# Minibinder variants against flagellin N-methylase

The target was flagellin N-methylase.

Target sequence: MSLLIKETQLQRIIRKTGRNPVQCKCSLCKQQCHTPCLGTPQDILKIIEAGYKDRLAATEWYAGMIMGVIDIPVPMIQAKQEGDWCTFFKDGLCELHDSGLKPTEGKLSHHSIRIDNFKPSKSISWNVAKEWLNEENDEYILKICQAFNE

Starting binder sequence: SETPQEREERELVEFAEETVKEAKRYRRSKKVKDELQKAIDDLEKAVRALKGAPEEDIRAAADQLRSRLFILQFFLRIYMKEVPPLPN

A model of the two together, with the target as the first chain:
């Protein structure tokens, strides 16, 4: 039994990246939301529990290629892409925004810091991928697998 | 030359086939045999479905293949304590 308050998957990524959640509907943040964002196992399980399983799939990119600095595969689940857009991107807004279901990468991304500030240890994408490799999260991933088997 | 979409499909199929080969190399306990075999069979079926898919069905077949690949890779990690290498 842990004697400490357990850090959530999101809280760990906030601590490791130095990023904080933002809610912004400006045109630049709108552009960031048009492609699928990476989520932790907990993010994905919550999206499944909200009834959106059919809009999820395994990522088209293996996380071993994230940012060009890692060469191991990390299988993950994320929102499907429909044509050029994330399946949840409708009418210029993310459908998951108001329900609080945005994946971690979407919650922590902001137009002022997104594009050219790459450091592997601070990468949102890499820190999300690490949650999929973290054995503490295997219970979440088993539930996700069970949902996809049905 | 090969389109970006065609290259992605080829690489996906190649990786799935290597993952199946890796899974078949492991000796398995009786307890995990049925789960792992189902994951292998489902992935092999999804590979055949993508290879045979008409153009209008390719995205759906690829999504299904990726989902089955995810399940097999996770079972390999849990039961075998390894992650298969990706094809380059």
């Amino acid at each position: 039994m842990s004697l400490l308050i357990k850090e959530t998957q999101l809280q760990r990524i906030i601590r490791k990246t130095g990023r904080n959640p933002v809610q912004c509907k400006c045109s630049l943040c709108k552009q960031q939301c048009h492609t699928p964002c990476l989520g932790t196992p907990q993010d994905i399980l919550k999206i499944i529990e909200a009834g959106y399983k059919d809009r999820l799939a395994a990522t088209e990119w293996y996380a071993g290629m994230i940012m060009g600095v890692i060469d191991i595969p990390v299988p993950m689940i994320q929102a499907k892409q429909e044509g050029d857009w994330c399946t949840f991107f409708k009418d210029g807004l993310c459908e998951l925004h108001d329900s609080g279901l945005k994946p971690t990468e979407g919650k922590l991304s902001h137009h002022s810091i997104r594009i050219d500030n790459f450091k592997p240890s601070k990468s949102i994408s890499w820190n999300v991928a690490k949650e999929w490799l973290n054995e503490e999260n295997d219970e979440y991933i088993l539930k996700i697998c069970q949902a996809f088997n049905e | 030359s090969e389109t970006p979409q065609e290259r992605e499909e080829r690489e996906l199929v190649e990786f799935a086939e290597e993952t199946v080969k890796e899974a078949k190399r492991y000796r398995r306990s009786k307890k995990v045999k049925d789960e792992l075999q189902k994951a292998i069979d489902d992935l092999e079926k999804a590979v055949r479905a993508l290879k045979g898919a008409p153009e209008e069905d390719i995205r759906a077949a690829a999504d299904q293949l990726r989902s089955r690949l995810f399940i097999l890779q996770f079972f390999l990690r849990i039961y075998m304590k390894e992650v298969p290498p990706l094809p380059n």

Every statement about binding is a prediction drawn from a modeled interface, with structures and outcomes alike computed rather than measured.

1. The first candidate changed binder Arg66 to Lys and Leu86 to Ile, a pair predicted to be neutral relative to the starting design. Arg66, on helix 3, had packed against target Glu60 and formed a salt bridge with it, whereas the shorter lysine only grazed target Ala58. Loop residue Leu86 had no stable contact, but isoleucine there rested against target Lys130 and Leu133. The loss and the gain may have offset each other. The starting design remained the current lead.

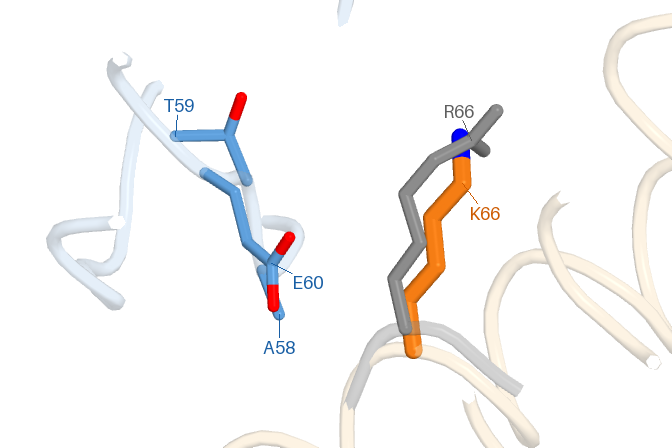
Binder Arg66 to Lys beside target Ala58, Thr59 and Glu60, with the old side chain in gray, the new one in orange and target residues in blue. These views use one predicted model apiece and draw its polar contacts as dashes; the text goes by what most predictions agree on, which may be fewer bonds.

2. Mutating binder Arg66 to Asp and Ile71 to Met, both on helix 3, was predicted to be severely damaging. The candidate could not be placed reliably on the target, so its new contacts were unknown. Aspartate would put a negative charge where arginine had paired with target Glu60, and methionine would put a longer, more flexible chain where isoleucine had packed on target Cys145. Either could have been responsible, and neither was kept.

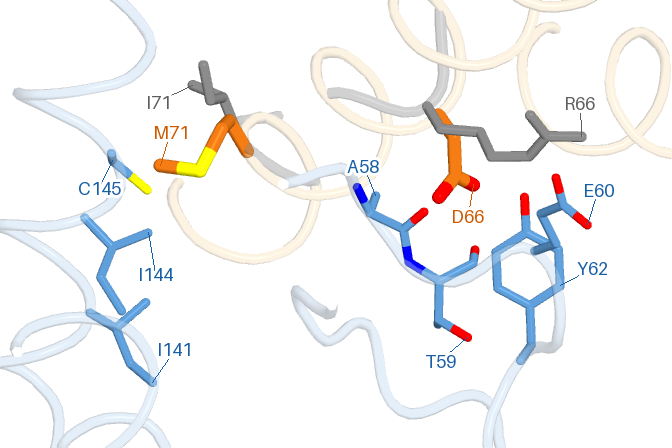
Binder Ile71 to Met and Arg66 to Asp, laid onto the earlier design's pose, with target residues including Glu60, Tyr62, Ile141 and Cys145.

3. With binder Arg77 to His as the only mutation, predicted binding was much weaker. This helix 3 arginine had formed a salt bridge with target Asp138 and hydrogen bonds to the backbone of target Trp132 and Leu133. The mutant gave no dependable pose, but histidine is shorter and mostly uncharged, so it probably could not supply those interactions.

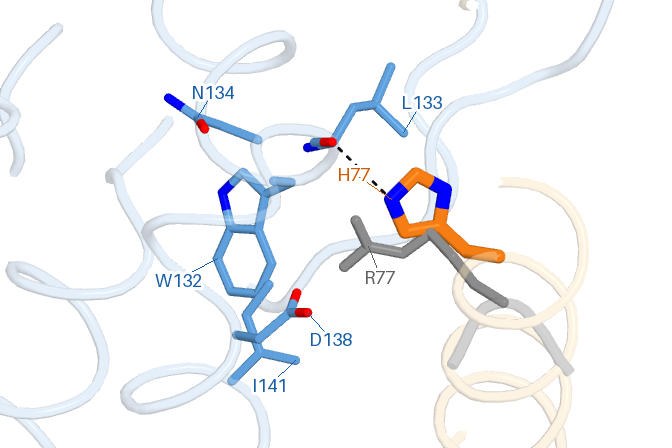
Binder Arg77 to His near target Trp132, Leu133 and Asp138.

4. Changing binder Ile71 to Tyr was expected to reduce affinity sharply. Isoleucine had sat against Cys145 on a target helix, and with tyrosine the binder's position became uncertain. A large ring ending in a hydroxyl may have fitted poorly between the binder and target helices.

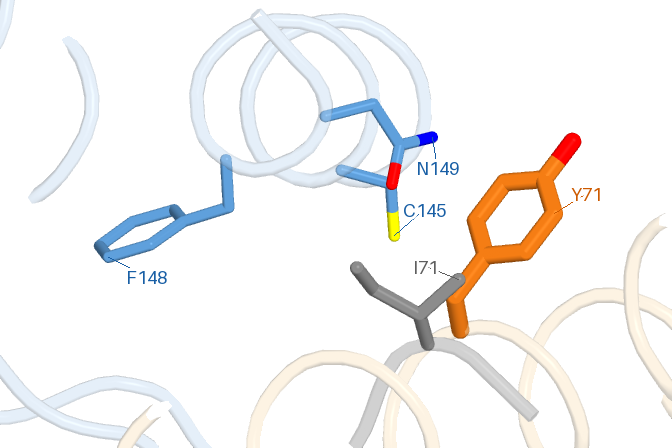
Binder Ile71 to Tyr with target Cys145, Phe148 and Asn149.

5. Binder Asp63 to Lys together with Ile71 to Phe was predicted to be strongly deleterious. Asp63, on helix 3, had lain close to the like charge of target Glu60, so lysine could in principle have relieved a repulsion. Phenylalanine, however, brought a bulky ring to the contact with target Cys145. No trustworthy pose emerged, and this candidate alone could not separate the two effects.

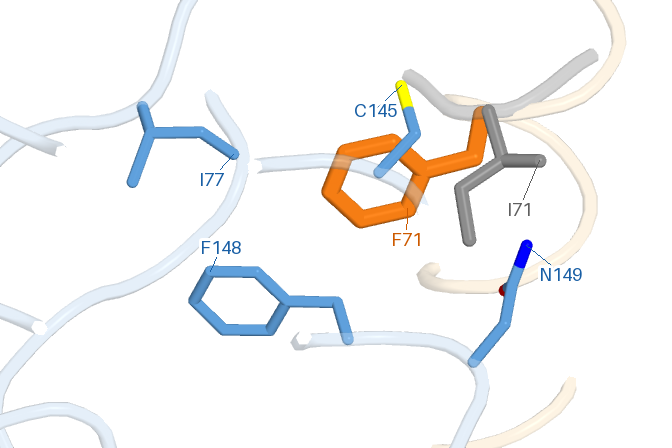
Binder Ile71 to Phe with target Ile77, Cys145, Phe148 and Asn149.

6. Predicted binding was far weaker after mutation of binder Ile71 to Asn. The complex was too uncertain to show what replaced the packing on target Cys145. Asparagine is close to isoleucine in size but polar, which suggested that this position needed hydrophobic character as well as modest bulk. The starting design was still the current lead.

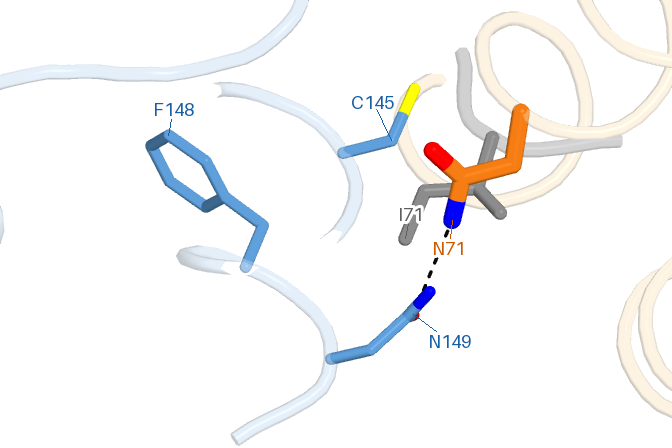
Binder Ile71 to Asn beside target Cys145, Phe148 and Asn149.

7. Binder Ile58 to Arg, on helix 3, was predicted to be beneficial. Neither side chain made a lasting contact with the target, so the contacts did not explain the gain. An indirect effect on the helix or on the binder's overall charge was possible. This candidate became the current lead, and Arg58 was carried forward.

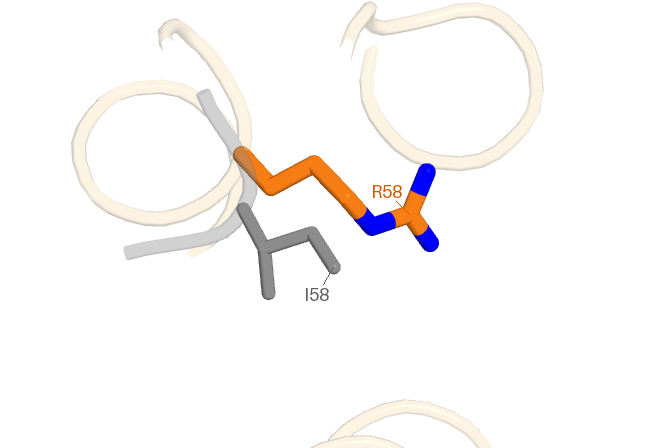
Binder Ile58 to Arg, with no target residue near enough to be drawn.

8. The combination of binder Arg66 to Phe and Leu86 to Met was expected to reduce affinity. Phenylalanine still packed against target Glu60 but could not form arginine's salt bridge. In the current lead, Leu86 lay against target Trp126 and Leu133, and methionine did not hold those contacts. Either the lost charge pair or the lost hydrophobic packing could have accounted for the decline, and both mutations were dropped.

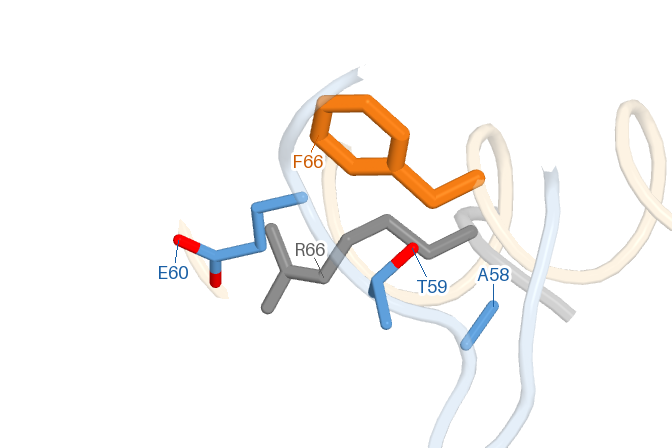
Binder Arg66 to Phe next to target Ala58, Thr59 and Glu60.

9. Binder Phe15 to Ile and Leu86 to Glu were together predicted to be tolerated, with no clear change in binding. Phe15, on helix 1, had packed against target Trp61, and Leu86 against target Trp126 and Leu133. Neither replacement engaged the target consistently, and binder Gln73 also lost its packing on target Pro75. These contacts therefore seemed to contribute little, which made position 66 the likelier cause of the decline in candidate 8. The current lead was unchanged.

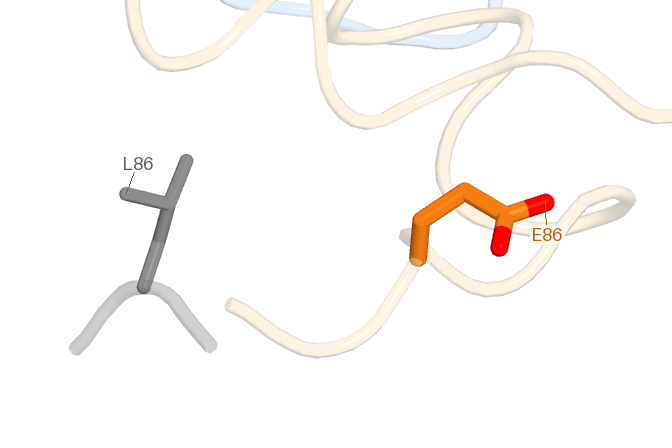
Binder Leu86 to Glu, with the old binder laid onto the new pose and no target residue close enough to be drawn.

10. On its own, binder Ile71 to Phe was predicted to be highly damaging. The current lead had packed isoleucine against target Cys145, whereas the mutant had no well-defined placement. Phenylalanine alone was thus probably enough to explain candidate 5, leaving the effect of Lys63 unknown. Because it lacks tyrosine's hydroxyl and still fared badly, the size or shape of the ring was the likely problem for both.

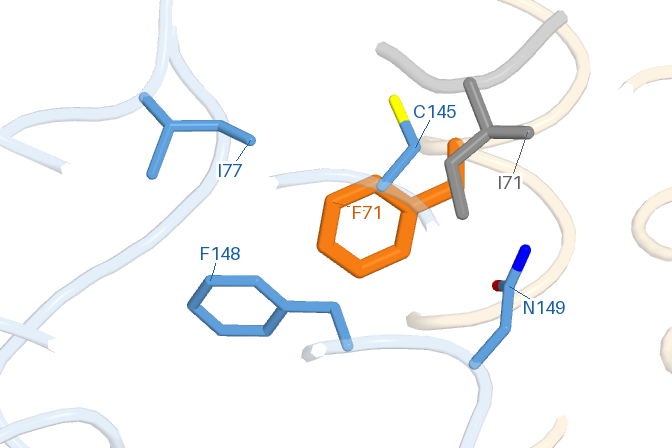
Binder Ile71 to Phe near target Ile77, Cys145, Phe148 and Asn149.

11. Pairing binder Phe15 to Val with Arg77 to Val gave much weaker predicted binding. In the current lead, Phe15 touched target Trp61, while Arg77 formed a salt bridge with target Asp138, hydrogen-bonded to the backbone of target Trp132 and packed on target Leu133. The new contacts could not be modeled with confidence. Since loss of Phe15 had been tolerated in candidate 9, the short, uncharged valine at position 77 was the more probable cause.

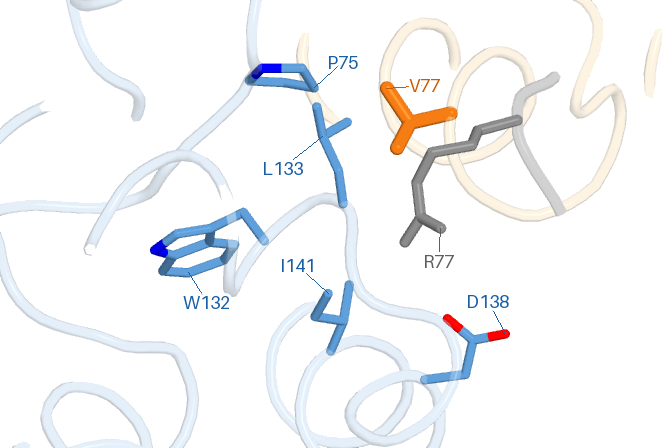
Binder Arg77 to Val with target Pro75, Trp132, Leu133, Asp138 and Ile141.

12. Mutation of binder Ser67 to Ile was expected to enhance affinity greatly. This helix 3 position packed against target Phe148 both before and after, so its partner stayed the same while the chemistry changed. Serine is small and polar, and isoleucine probably covered more of the aromatic ring with nonpolar surface. It may also have extended the hydrophobic face that included binder Ile71, one helical turn away. The candidate became the current lead, carrying Arg58 and Ile67.

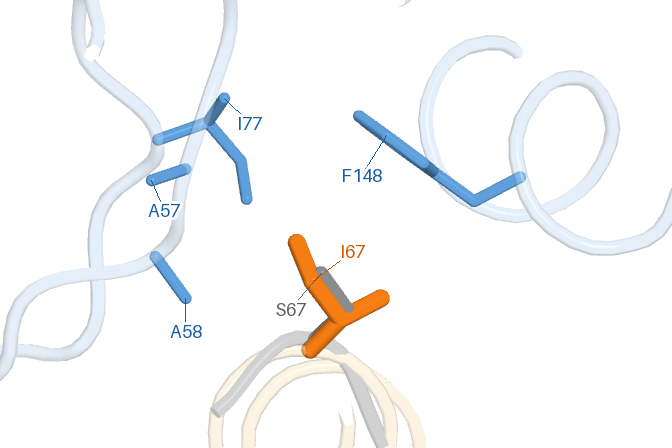
Binder Ser67 to Ile among target Ala57, Ala58, Ile77 and Phe148.

13. A candidate with binder Arg77 to Tyr and Leu86 to Phe had weaker predicted binding. Tyrosine made no persistent contact, giving up the salt bridge to target Asp138 and the hydrogen bond to the backbone of target Trp132. Phe86 kept leucine's contacts with target Trp126 and Leu133 and exchanged target Lys130 for target Ile70. Elsewhere, binder Phe70 lost its packing on target Ile141, while binder Arg66 came to rest on target Glu60 and binder Asp63 approached that like charge. The loss of Arg77 was the most plausible cause, though it was not isolated. Neither mutation was retained.

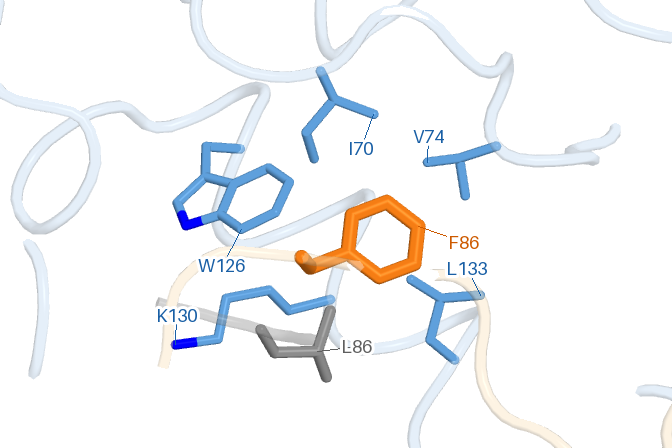
Binder Leu86 to Phe with target Ile70, Val74, Trp126, Lys130 and Leu133.

14. Binder Glu22 to Leu plus Arg59 to Lys was predicted to be deleterious. Position 22, on helix 1, had no stable target contact with either side chain. Arg59, on helix 3, had paired with target Glu60 in the starting design but only brushed target Gln81 and Gly83 in the current lead, and lysine lost even that. Such small contact changes did not readily explain the result. The current lead stood.

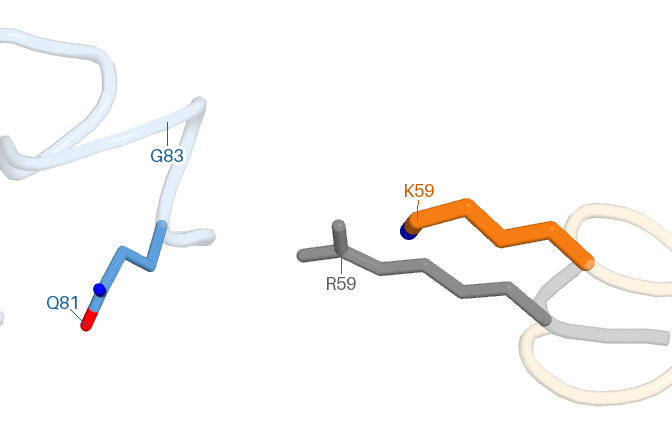
Binder Arg59 to Lys near target Gln81 and Gly83.

15. Changing binder Phe15 to Arg and Tyr79 to Ala was predicted to be advantageous. Phe15 had only skimmed target Glu60 in the current lead, whereas arginine formed a salt bridge with it. Position 79, on helix 3, held no steady contact before or after, but nearby binder Lys81 gained packing on target Glu135. Binder Gln73 lost its contact with target Pro75, and binder Arg77 lost its hydrogen bond to the backbone of target Trp132. The new charge pair was a reasonable explanation, although neither mutation was tested alone. Both were carried into the current lead.

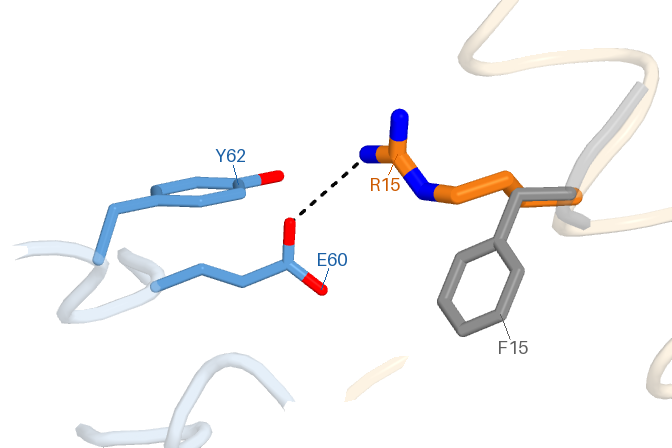
Binder Phe15 to Arg beside target Glu60 and Tyr62.

16. Binder Gln73 to Arg with Arg77 to Asp, both on helix 3, was expected to reduce affinity. Gln73 had lightly touched target Glu60 and Pro75, and arginine there packed on Pro75. Asp77 lost the salt bridge with target Asp138 and found no other steady partner. An arginine one turn away apparently could not make up for reversing the charge at position 77, and neither mutation was kept.

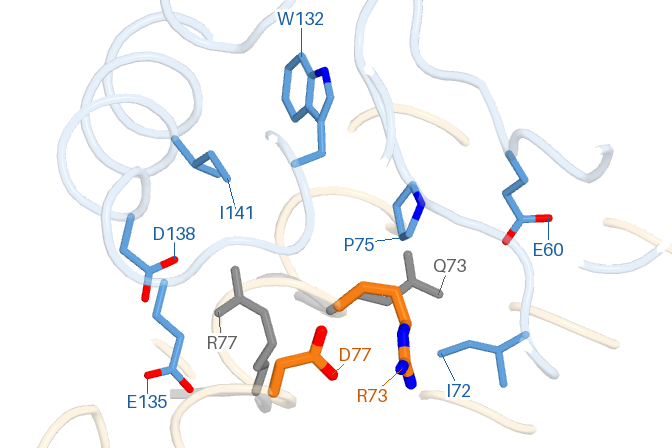
Binder Gln73 to Arg and Arg77 to Asp with target residues including Glu60, Pro75, Trp132 and Asp138.

The best design overall was candidate 15, which carried Phe15 to Arg, Ile58 to Arg, Ser67 to Ile and Tyr79 to Ala. Its predicted binding was far stronger than that of the starting design, and its interface was modeled with confidence.

Final binder sequence: SETPQEREERELVERAEETVKEAKRYRRSKKVKDELQKAIDDLEKAVRALKGAPEEDRRAAADQLRIRLFILQFFLRIAMKEVPPLPN

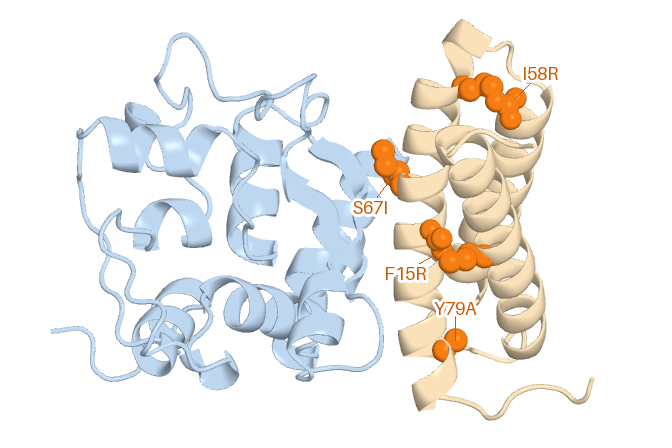
The whole final complex, with the target in pale blue, the binder in pale orange and the side chains that differ from the start as orange spheres.

The predictions favored a hydrophobic face on binder helix 3. Binder Phe70 lay against target Pro75, Met76, Ile77, Trp132, Ile141 and Cys145, and binder Phe74 and Phe75 both met target Leu142 and Cys145. Beside them, binder Arg68 hydrogen-bonded to target Asn149 and the backbone of target Phe148. These binder residues were never mutated, so their importance was inferred from contacts alone. Among the positions tested, isoleucine was preferred at 67, against target Phe148, and at 71, against target Cys145.

Around that face, the predictions favored long, positively charged side chains opposite the target's acidic residues: binder Arg77 with target Asp138, Arg15 with target Glu60, and the untested Lys81 with target Glu135. Binder Arg58 also helped, without a direct contact, while no change at loop position 86 came with a gain. The changes to avoid were aromatic rings or a polar asparagine at binder position 71 and replacement of Arg77, since every candidate carrying one had weaker predicted binding.